# Fitting a minibinder to a thioredoxin domain

The target is a thioredoxin domain-containing protein from a Betaproteobacteria bacterium, possibly shown here as just one domain. The site consists mostly of loops, with a helical tryptophan and tyrosine alongside.

Target sequence: MSAALTPAQELTSMLKRAAARELVVVGFYTSHSCPWCVAVRREQLEPRLRSSDLPKVAIIEFDADSNVVFALPDGRRQTARQWAETLGFRLTPTLAALDRSAKPIVPPLVGYSSRDFYGAYLEEQIRRAQLYWQNLR

The starting design is an 83-residue minibinder: QHPSEKEKEELKNKFEDLFKLVLGNKKLFKKLKDLPVYFDFLKQYEKLLKFMASEISKEEFEIIEQAYYGFLSRVEWTLKEMQ

Backbone model:
């Protein structure tokens, strides 16, 4: 099964699918040289992507080290670092379920210092995202 | 490489400034006091104080920093919601 994170270039297409209630969207601000980011991806994100648990989740990779630009829902184009700076994200990893404007629905998960509880926090992000999309009309 | 005495002192000051902000606002503190991110912040501050006179690993220092920024992010979110 696919365990791959979704590239940031697919952000708007994934948000369209969330609006169609096919899935929820989670943003993951990461760096490839960040050991904590590798740990979160391996221990928490990939297992969730492999599971059959509902709702389905698209986890968007926002790579802090990438110069690739992608479109925001409002049409502006930014790198992952610019997107993160706009939201006040100060370190990697930072994770947040995303609303229709690609902004956090609830307070972001910052770092990986709460390792034992991260899975529960991730599921709460997903649950709140599902409620957001279901109630959006 | 290990964090410097200056880096440890700067982080300690950040923790203490954030404590001051939160404890000086009764309404804000009430919203934050029972959150896991606040307990992690307290735990890591206590750890930092323990290591002020000794060496601390880069990994351990990063964990402490993450707890600071995690709580800071939650404080900022909560302040926006209160407006």
């Amino acid at each position: 099964m696919s365990a791959a994170l979704t590239p940031a270039q697919e952000l708007t297409s994934m948000l369209k699918r969330a609006a169609a209630r096919e899935l929820v969207v989670v943003g993951f601000y990461t760096s490839h040289s960040c050991p904590w980011c590798v740990a979160v991806r391996r221990e928490q994100l990939e297992p969730r992507l492999r599971s059959s648990d509902l709702p389905k989740v698209a986890i968007i990779e926002f790579d802090a080290d990438s110069n690739v630009v992608f479109a925001l829902p409002d049409g502006r184009r930014q790198t992952a670092r610019q997107w993160a700076e706009t939201l006040g994200f100060r370190l990697t990893p930072t994770l947040a379920a995303l609303d229709r404007s690609a902004k956090p629905i609830v307070p972001p998960l910052v770092g990986y210092s709460s390792r034992d509880f991260y899975g529960a926090y991730l599921e709460e992000q997903i649950r709140r995202a599902q409620l957001y999309w279901q109630n959006l009309r | 490489q290990h964090p410097s005495e200056k880096e440890k002192e700067e982080l300690k000051n950040k923790f203490e400034d954030l404590f001051k902000l939160v404890l000086g606002n009764k309404k804000l503190f009430k919203k934050l006091k029972d959150l896991p991110v606040y307990f992690d912040f307290l735990k890591q501050y206590e750890k930092l104080l323990k290591f002020m006179a000794s060496e601390i690993s880069k990994e351990e220092f990063e964990i402490i920093e993450q707890a600071y920024y995690g709580f800071l992010s939650r404080v900022e979110w909560t302040l926006k919601e209160m407006q």

It uses mainly helix 4, with some help from helix 3, to reach target W36, R90, L91 and the loop from P104 to S113. All structures and binding outcomes here are computational estimates, and none has been measured. Each mutant is compared with the parent sequence, the best design up to that point.

## The arginine and serine contacts

What does Y69K, on helix 4, do to the starting design?

Result: It is predicted to be very harmful. The tyrosine rests against target R90 and L91, whereas the lysine mutant has no reliable pose. Placing a positive charge beside an arginine is a plausible cause.

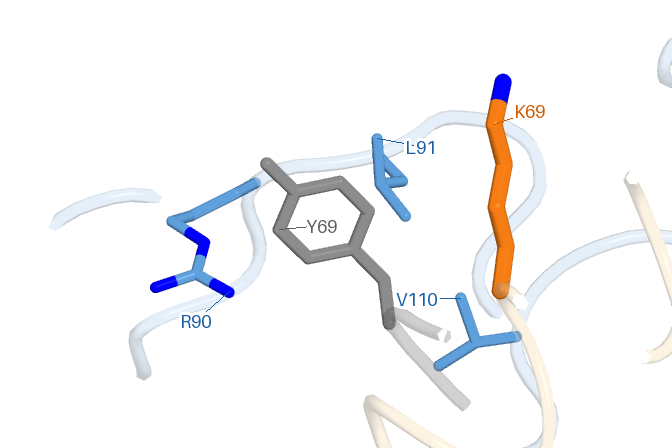
Binder mutation Y69K near target R90, L91 and V110, with the old side chain gray, the new one orange and target residues blue. In every panel, a dashed line is a polar contact in that particular model; only those that persist from model to model count as bonds in the text.

How do D40E on helix 3 and L72Y on helix 4 fare together?

Result: The modelled interaction gets much weaker. In the parent, D40 hydrogen bonds to target S113 and L72 grazes target R90. Both side chains grow and no convincing pose emerges, so either could be responsible.

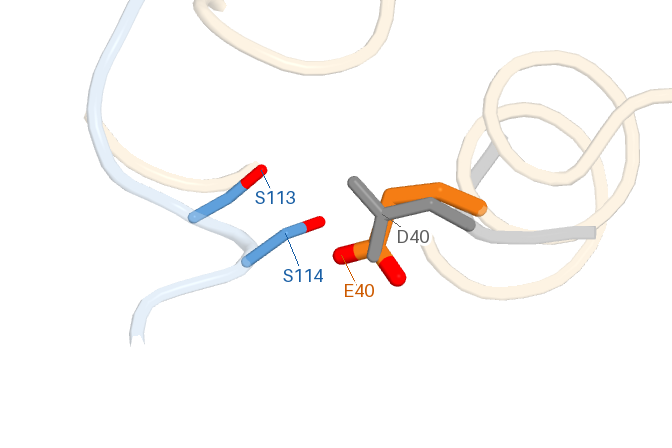
D40E with target S113 and S114.

What about Q44H on helix 3 with S73A on helix 4?

Result: The pair is predicted to be helpful and enters the parent sequence. H44 just reaches target S113, where glutamine had no consistent contact. S73 brushed target P108 and V110, and A73 still brushes V110. The backbone of binder V37 also gains a hydrogen bond to target Y121. Alanine may suit both the helix and its nonpolar neighbors, but the credit cannot be divided.

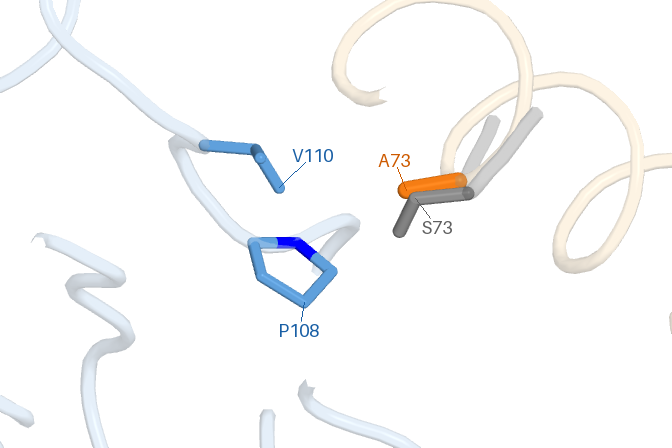
S73A beside target P108 and V110.

Suppose H44L comes with E76D?

Result: This is predicted to destabilize the complex severely, leaving no dependable pose. E76 forms a salt bridge with target R90, and aspartate may be too short to keep it. Leucine also removes the polar ring near target S113.

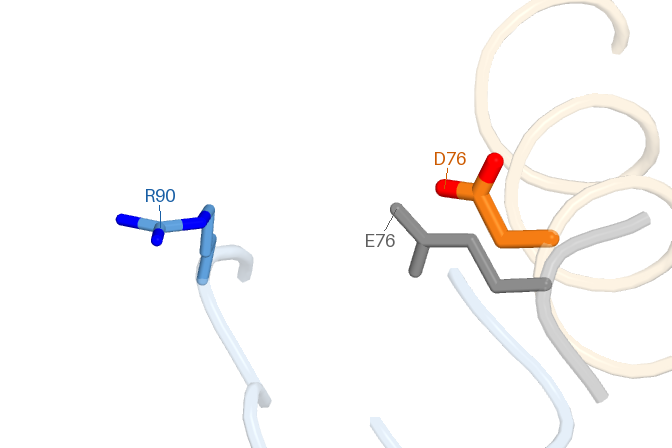
E76D with target R90.

## Along helix 4

What follows from E62Q and R74N?

Result: The modelled interaction gets stronger, and both mutations are carried forward. Q62 trades glutamate's hydrogen bond to target W36 for a light touch, while N74 lies against target P107 as arginine did. These contacts do not explain the gain.

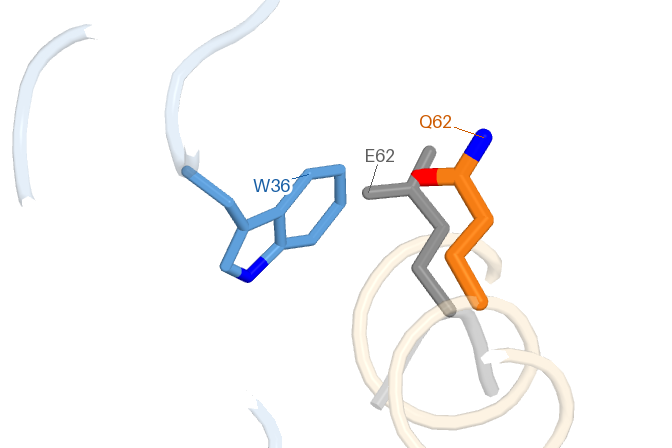
E62Q next to target W36.

How does the new parent respond to Q62N and A73K?

Result: A strongly harmful effect is predicted, with no credible pose. Asparagine shortens the reach toward target W36. In this parent A73 sits against target P108, where a long, charged lysine may be hard to accommodate.

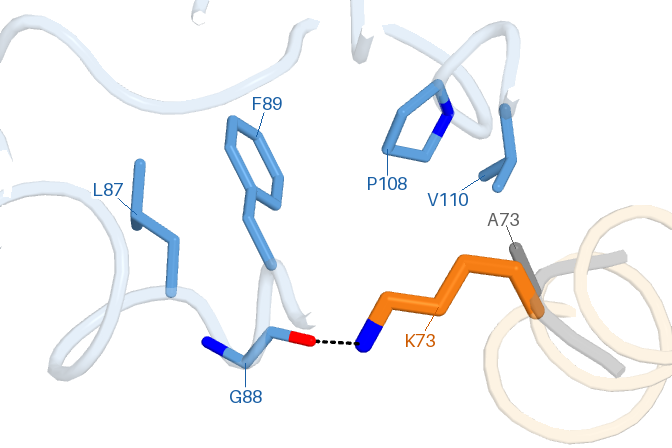
A73K among target L87, G88, F89, P108 and V110.

What happens with A67S and W77V?

Result: The modelled interaction becomes far weaker. Position 67 skims target S113 either way. W77, however, spreads over target P104, I105, V106 and P107, while valine reaches only P107. Losing that nonpolar cover is the likelier cause.

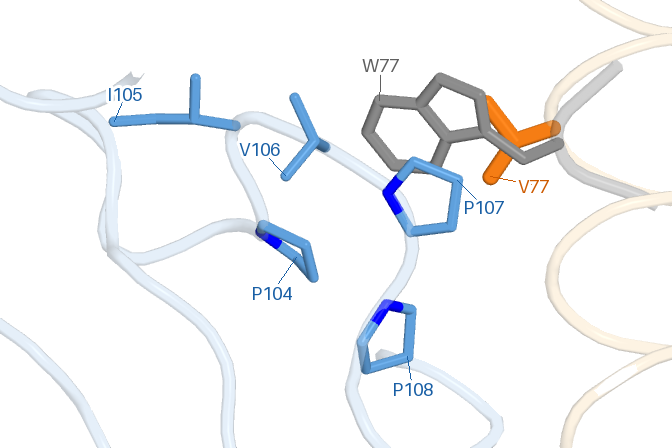
W77V against the target loop from P104 to P108.

And if two acids are introduced, Q62E and A73D?

Result: They are predicted to destabilize the complex. E62 regains its hydrogen bond to target W36, and D73 exchanges packing on P108 for contact with V110 and a salt bridge to R90. Binder L72 settles against R90, while Q66 leaves target L91. The new polar bonds may not repay the cost of placing a charge against nonpolar surface.

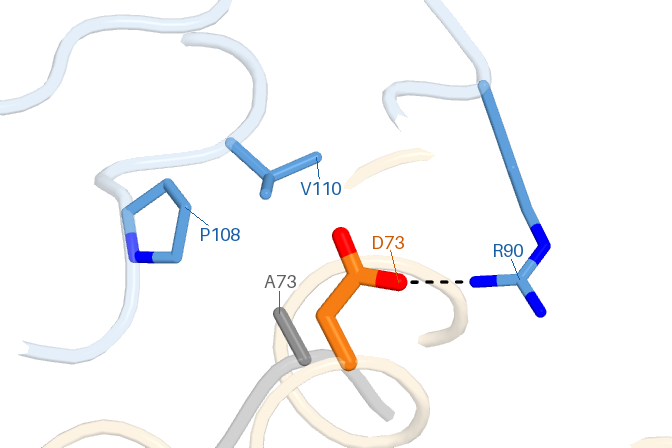
A73D with target R90, P108 and V110.

What of P36L on helix 3, paired with A73G?

Result: The combination is predicted to be highly harmful, and its pose is uncertain. It replaces the binder proline lying on target Y121 and removes the methyl group on target P108. Glycine may also loosen helix 4.

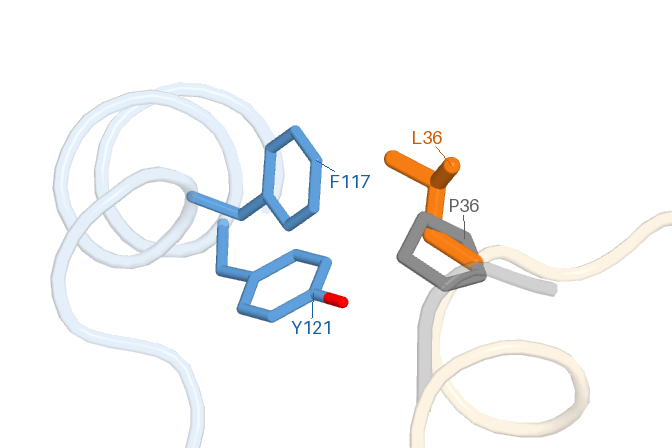
P36L near target F117 and Y121.

## The middle of the binding face

What does G70F do on its own?

Result: It is predicted to stabilize the complex and joins the parent sequence. Glycine hardly met target V110, but phenylalanine packs against L109, V110 and Y121. Binder H44 also closes onto target S113, although Q66 loses contact with L91. The ring probably fills a vacant hydrophobic space.

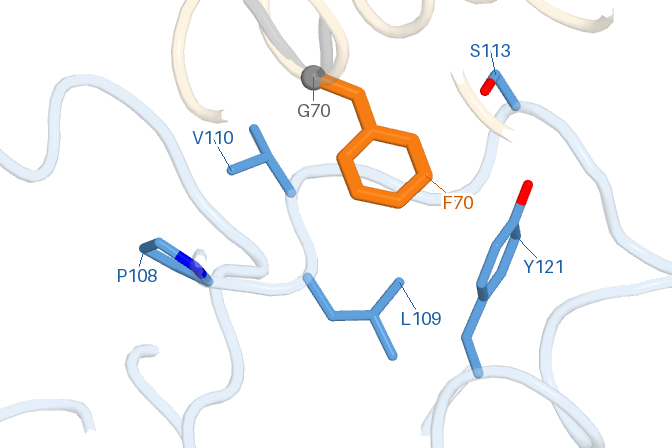
G70F among target P108, L109, V110, S113 and Y121.

With that ring in place, how do I63L and Y69K fare?

Result: The modelled interaction weakens sharply. L63 keeps target W36 but loses S113, and binder Q62 no longer packs on W36. K69 leaves target R90 and only grazes L91 and V110. Given its earlier showing alone, lysine could account for much of the loss.

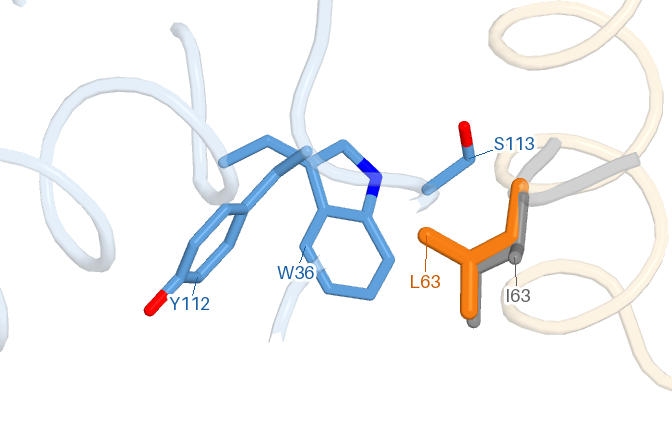
I63L with target W36, Y112 and S113.

What if Q66I is the only mutation?

Result: A large destabilization is predicted. Both side chains pack on target W36 and G111, and isoleucine adds S113, but it cannot make glutamine's hydrogen bond to the Y112 backbone. Binder Q62 also loses its hold on W36, and Y69 its packing on R90. The polar amide seems to anchor this region.

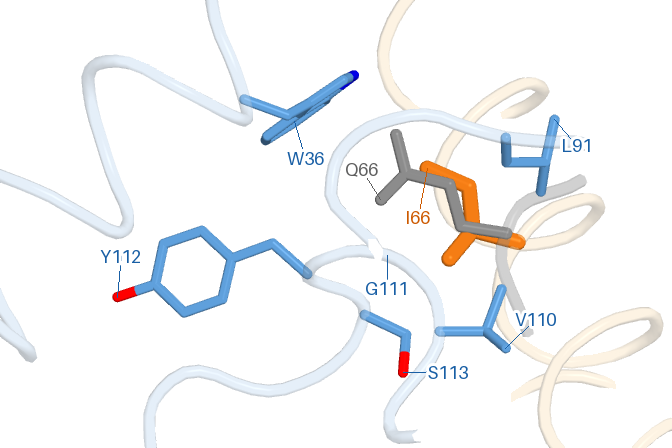
Q66I among target W36, L91 and V110 through S113.

Now what about Y69D?

Result: It is predicted to be harmless but brings no clear gain, so tyrosine stays. Aspartate retains target L91 and gives up packing on R90. Meanwhile binder H44 hydrogen bonds to the target S113 backbone, and Q66 packs on S113. The contrast with lysine suggests that charge matters here and the ring is dispensable.

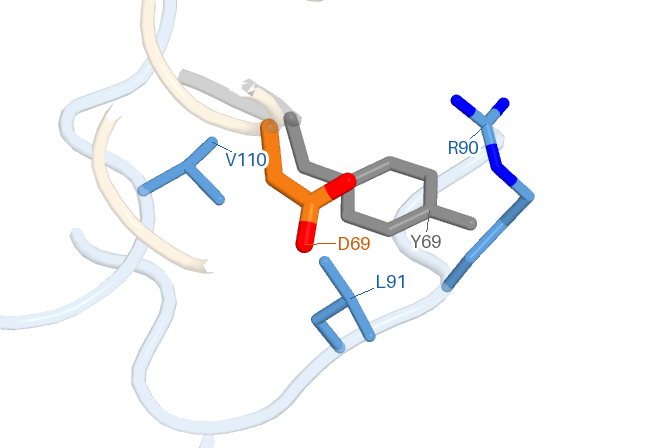
Y69D beside target R90, L91 and V110.

How about A67R together with Y69T?

Result: The modelled interaction is much weaker, and no trustworthy pose is found. A bulky arginine replaces the alanine close to target S113, while threonine replaces the ring on R90 and L91. Since position 69 accepts the small aspartate, crowding at 67 is a reasonable but unproven explanation.

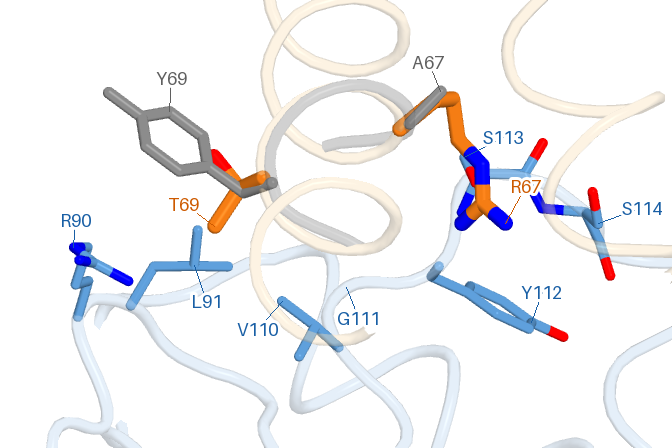
A67R and Y69T laid onto the parent's pose, with target R90, L91 and V110 through S114.

## The nonpolar loop and its neighbors

What comes of V37L on helix 3 with F70Y?

Result: The pair is predicted to be harmful. Position 37 still just brushes target Y121, and Y70 meets L109, V110 and Y121 as phenylalanine did, though binder H44 stops packing on S113. The added hydroxyl may sit poorly among nonpolar neighbors, but the contacts leave the cause open.

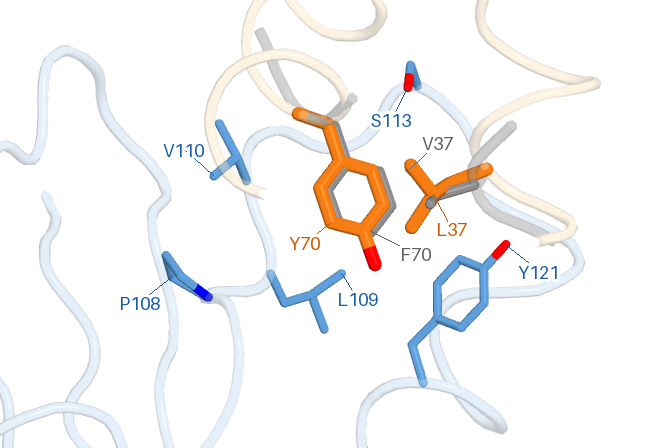
F70Y and V37L with target P108, L109, V110, S113 and Y121.

What do F70N and W77F do?

Result: The modelled interaction gets weaker. F77 covers target P104 through P107 like tryptophan. N70 touches target V110 and hydrogen bonds to its backbone, but abandons L109 and Y121. Elsewhere binder Q66 bonds to the S113 backbone and A73 packs on P108, while H44 and Q62 lose their packing. The missing ring at 70 is the likelier problem.

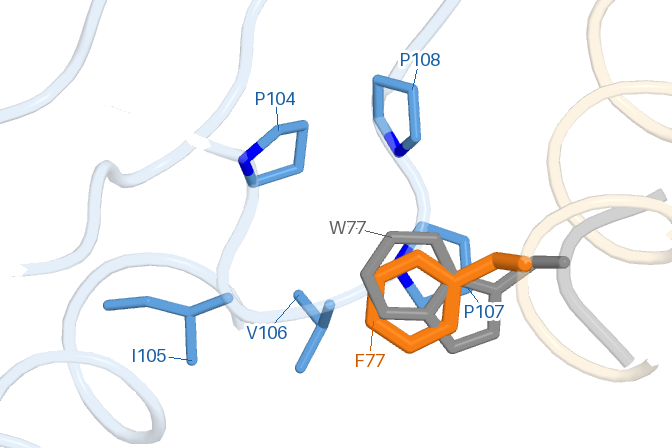
W77F along target P104 to P108.

And when W77F is paired with A67V instead?

Result: This mutant is predicted to be harmless, about level with the parent, which is retained. V67 skims target S113, and F77 again covers P104 through P107. Binder Q66 gains a bond to the S113 backbone and L72 packs on R90, while P36, D40 and H44 on helix 3 lose contacts. Phenylalanine appears adequate at 77, supporting the suspicion about N70.

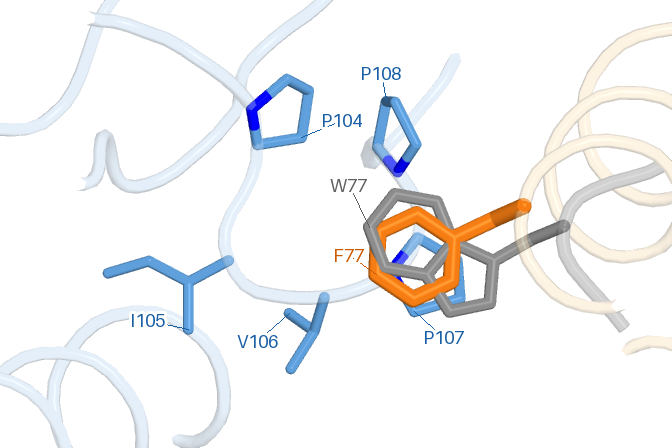
W77F with target P104, I105, V106, P107 and P108.

What do two tryptophans, I63W and N74W, bring?

Result: They are predicted to destabilize the complex greatly. The binder shifts: W63 leaves target W36 for Y112 while keeping S113, and W74 extends beyond P107 to V106, E124 and R128. Binder L35, P36 and F39 find new partners, but D40 and H44 lose S113, and Q62 loses its hydrogen bond to W36. The added bulk probably forces a poorer fit.

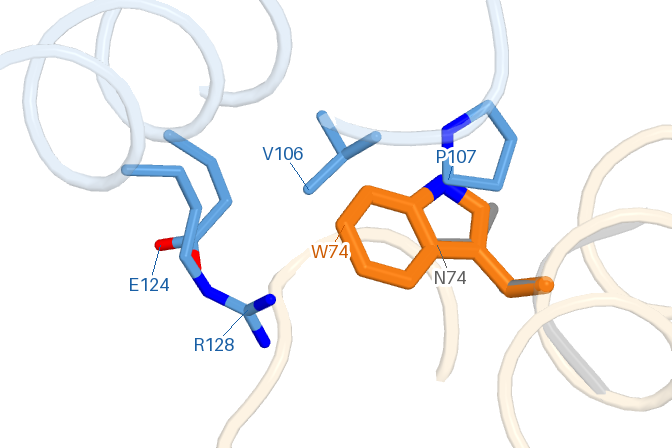
N74W with target V106, P107, E124 and R128, the old binder laid onto the new pose.

How do Q66N and F70G fare?

Result: The predicted effect is very harmful, with no reliable pose. Asparagine may fall short of the target Y112 backbone, and glycine removes the ring from L109, V110 and Y121. Earlier parents docked with G70, which casts suspicion on the shortened amide as well.

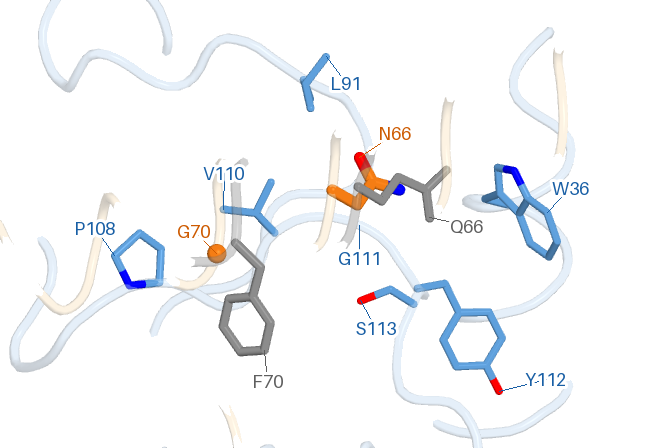
Q66N and F70G with target W36, L91, P108 and V110 through S113.

## The whole interface

The best design carries Q44H, E62Q, G70F, S73A and R74N. Its predicted binding is far stronger than that of the starting design, and its interface is modelled with confidence.

Final sequence: QHPSEKEKEELKNKFEDLFKLVLGNKKLFKKLKDLPVYFDFLKHYEKLLKFMASEISKEEFQIIEQAYYFFLANVEWTLKEMQ

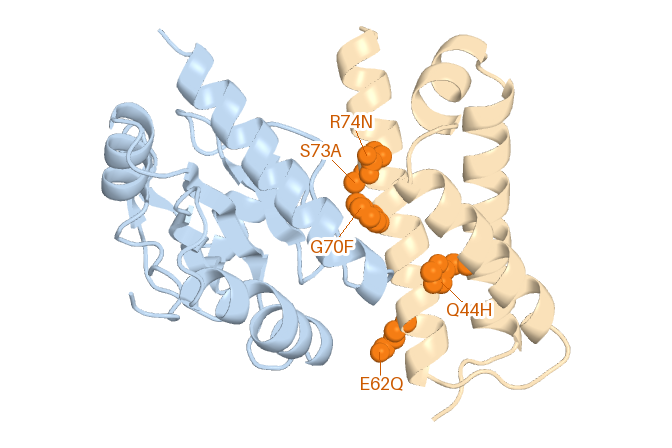
The final complex, with the target pale blue, the binder pale orange and side chains that differ from the start as orange spheres.

What does this target want? The predictions favor phenylalanine at binder position 70, against target L109, V110 and Y121, and tryptophan or phenylalanine at 77, across P104 to P107. They favor glutamine at 66 for its hydrogen bond to the Y112 backbone, with Q62 and I63 beside it on target W36. Near target R90, position 69 takes tyrosine or aspartate, and E76 supplies a salt bridge.

On weaker evidence from paired mutations, they favor small side chains at 67 and 73, asparagine at 74, P36 on target Y121, and D40 and H44 at target S113. They disfavor lysine at 69 and isoleucine at 66, and probably also a polar group at 70, a charge at 73, valine at 77 and tryptophans at 63 and 74 together.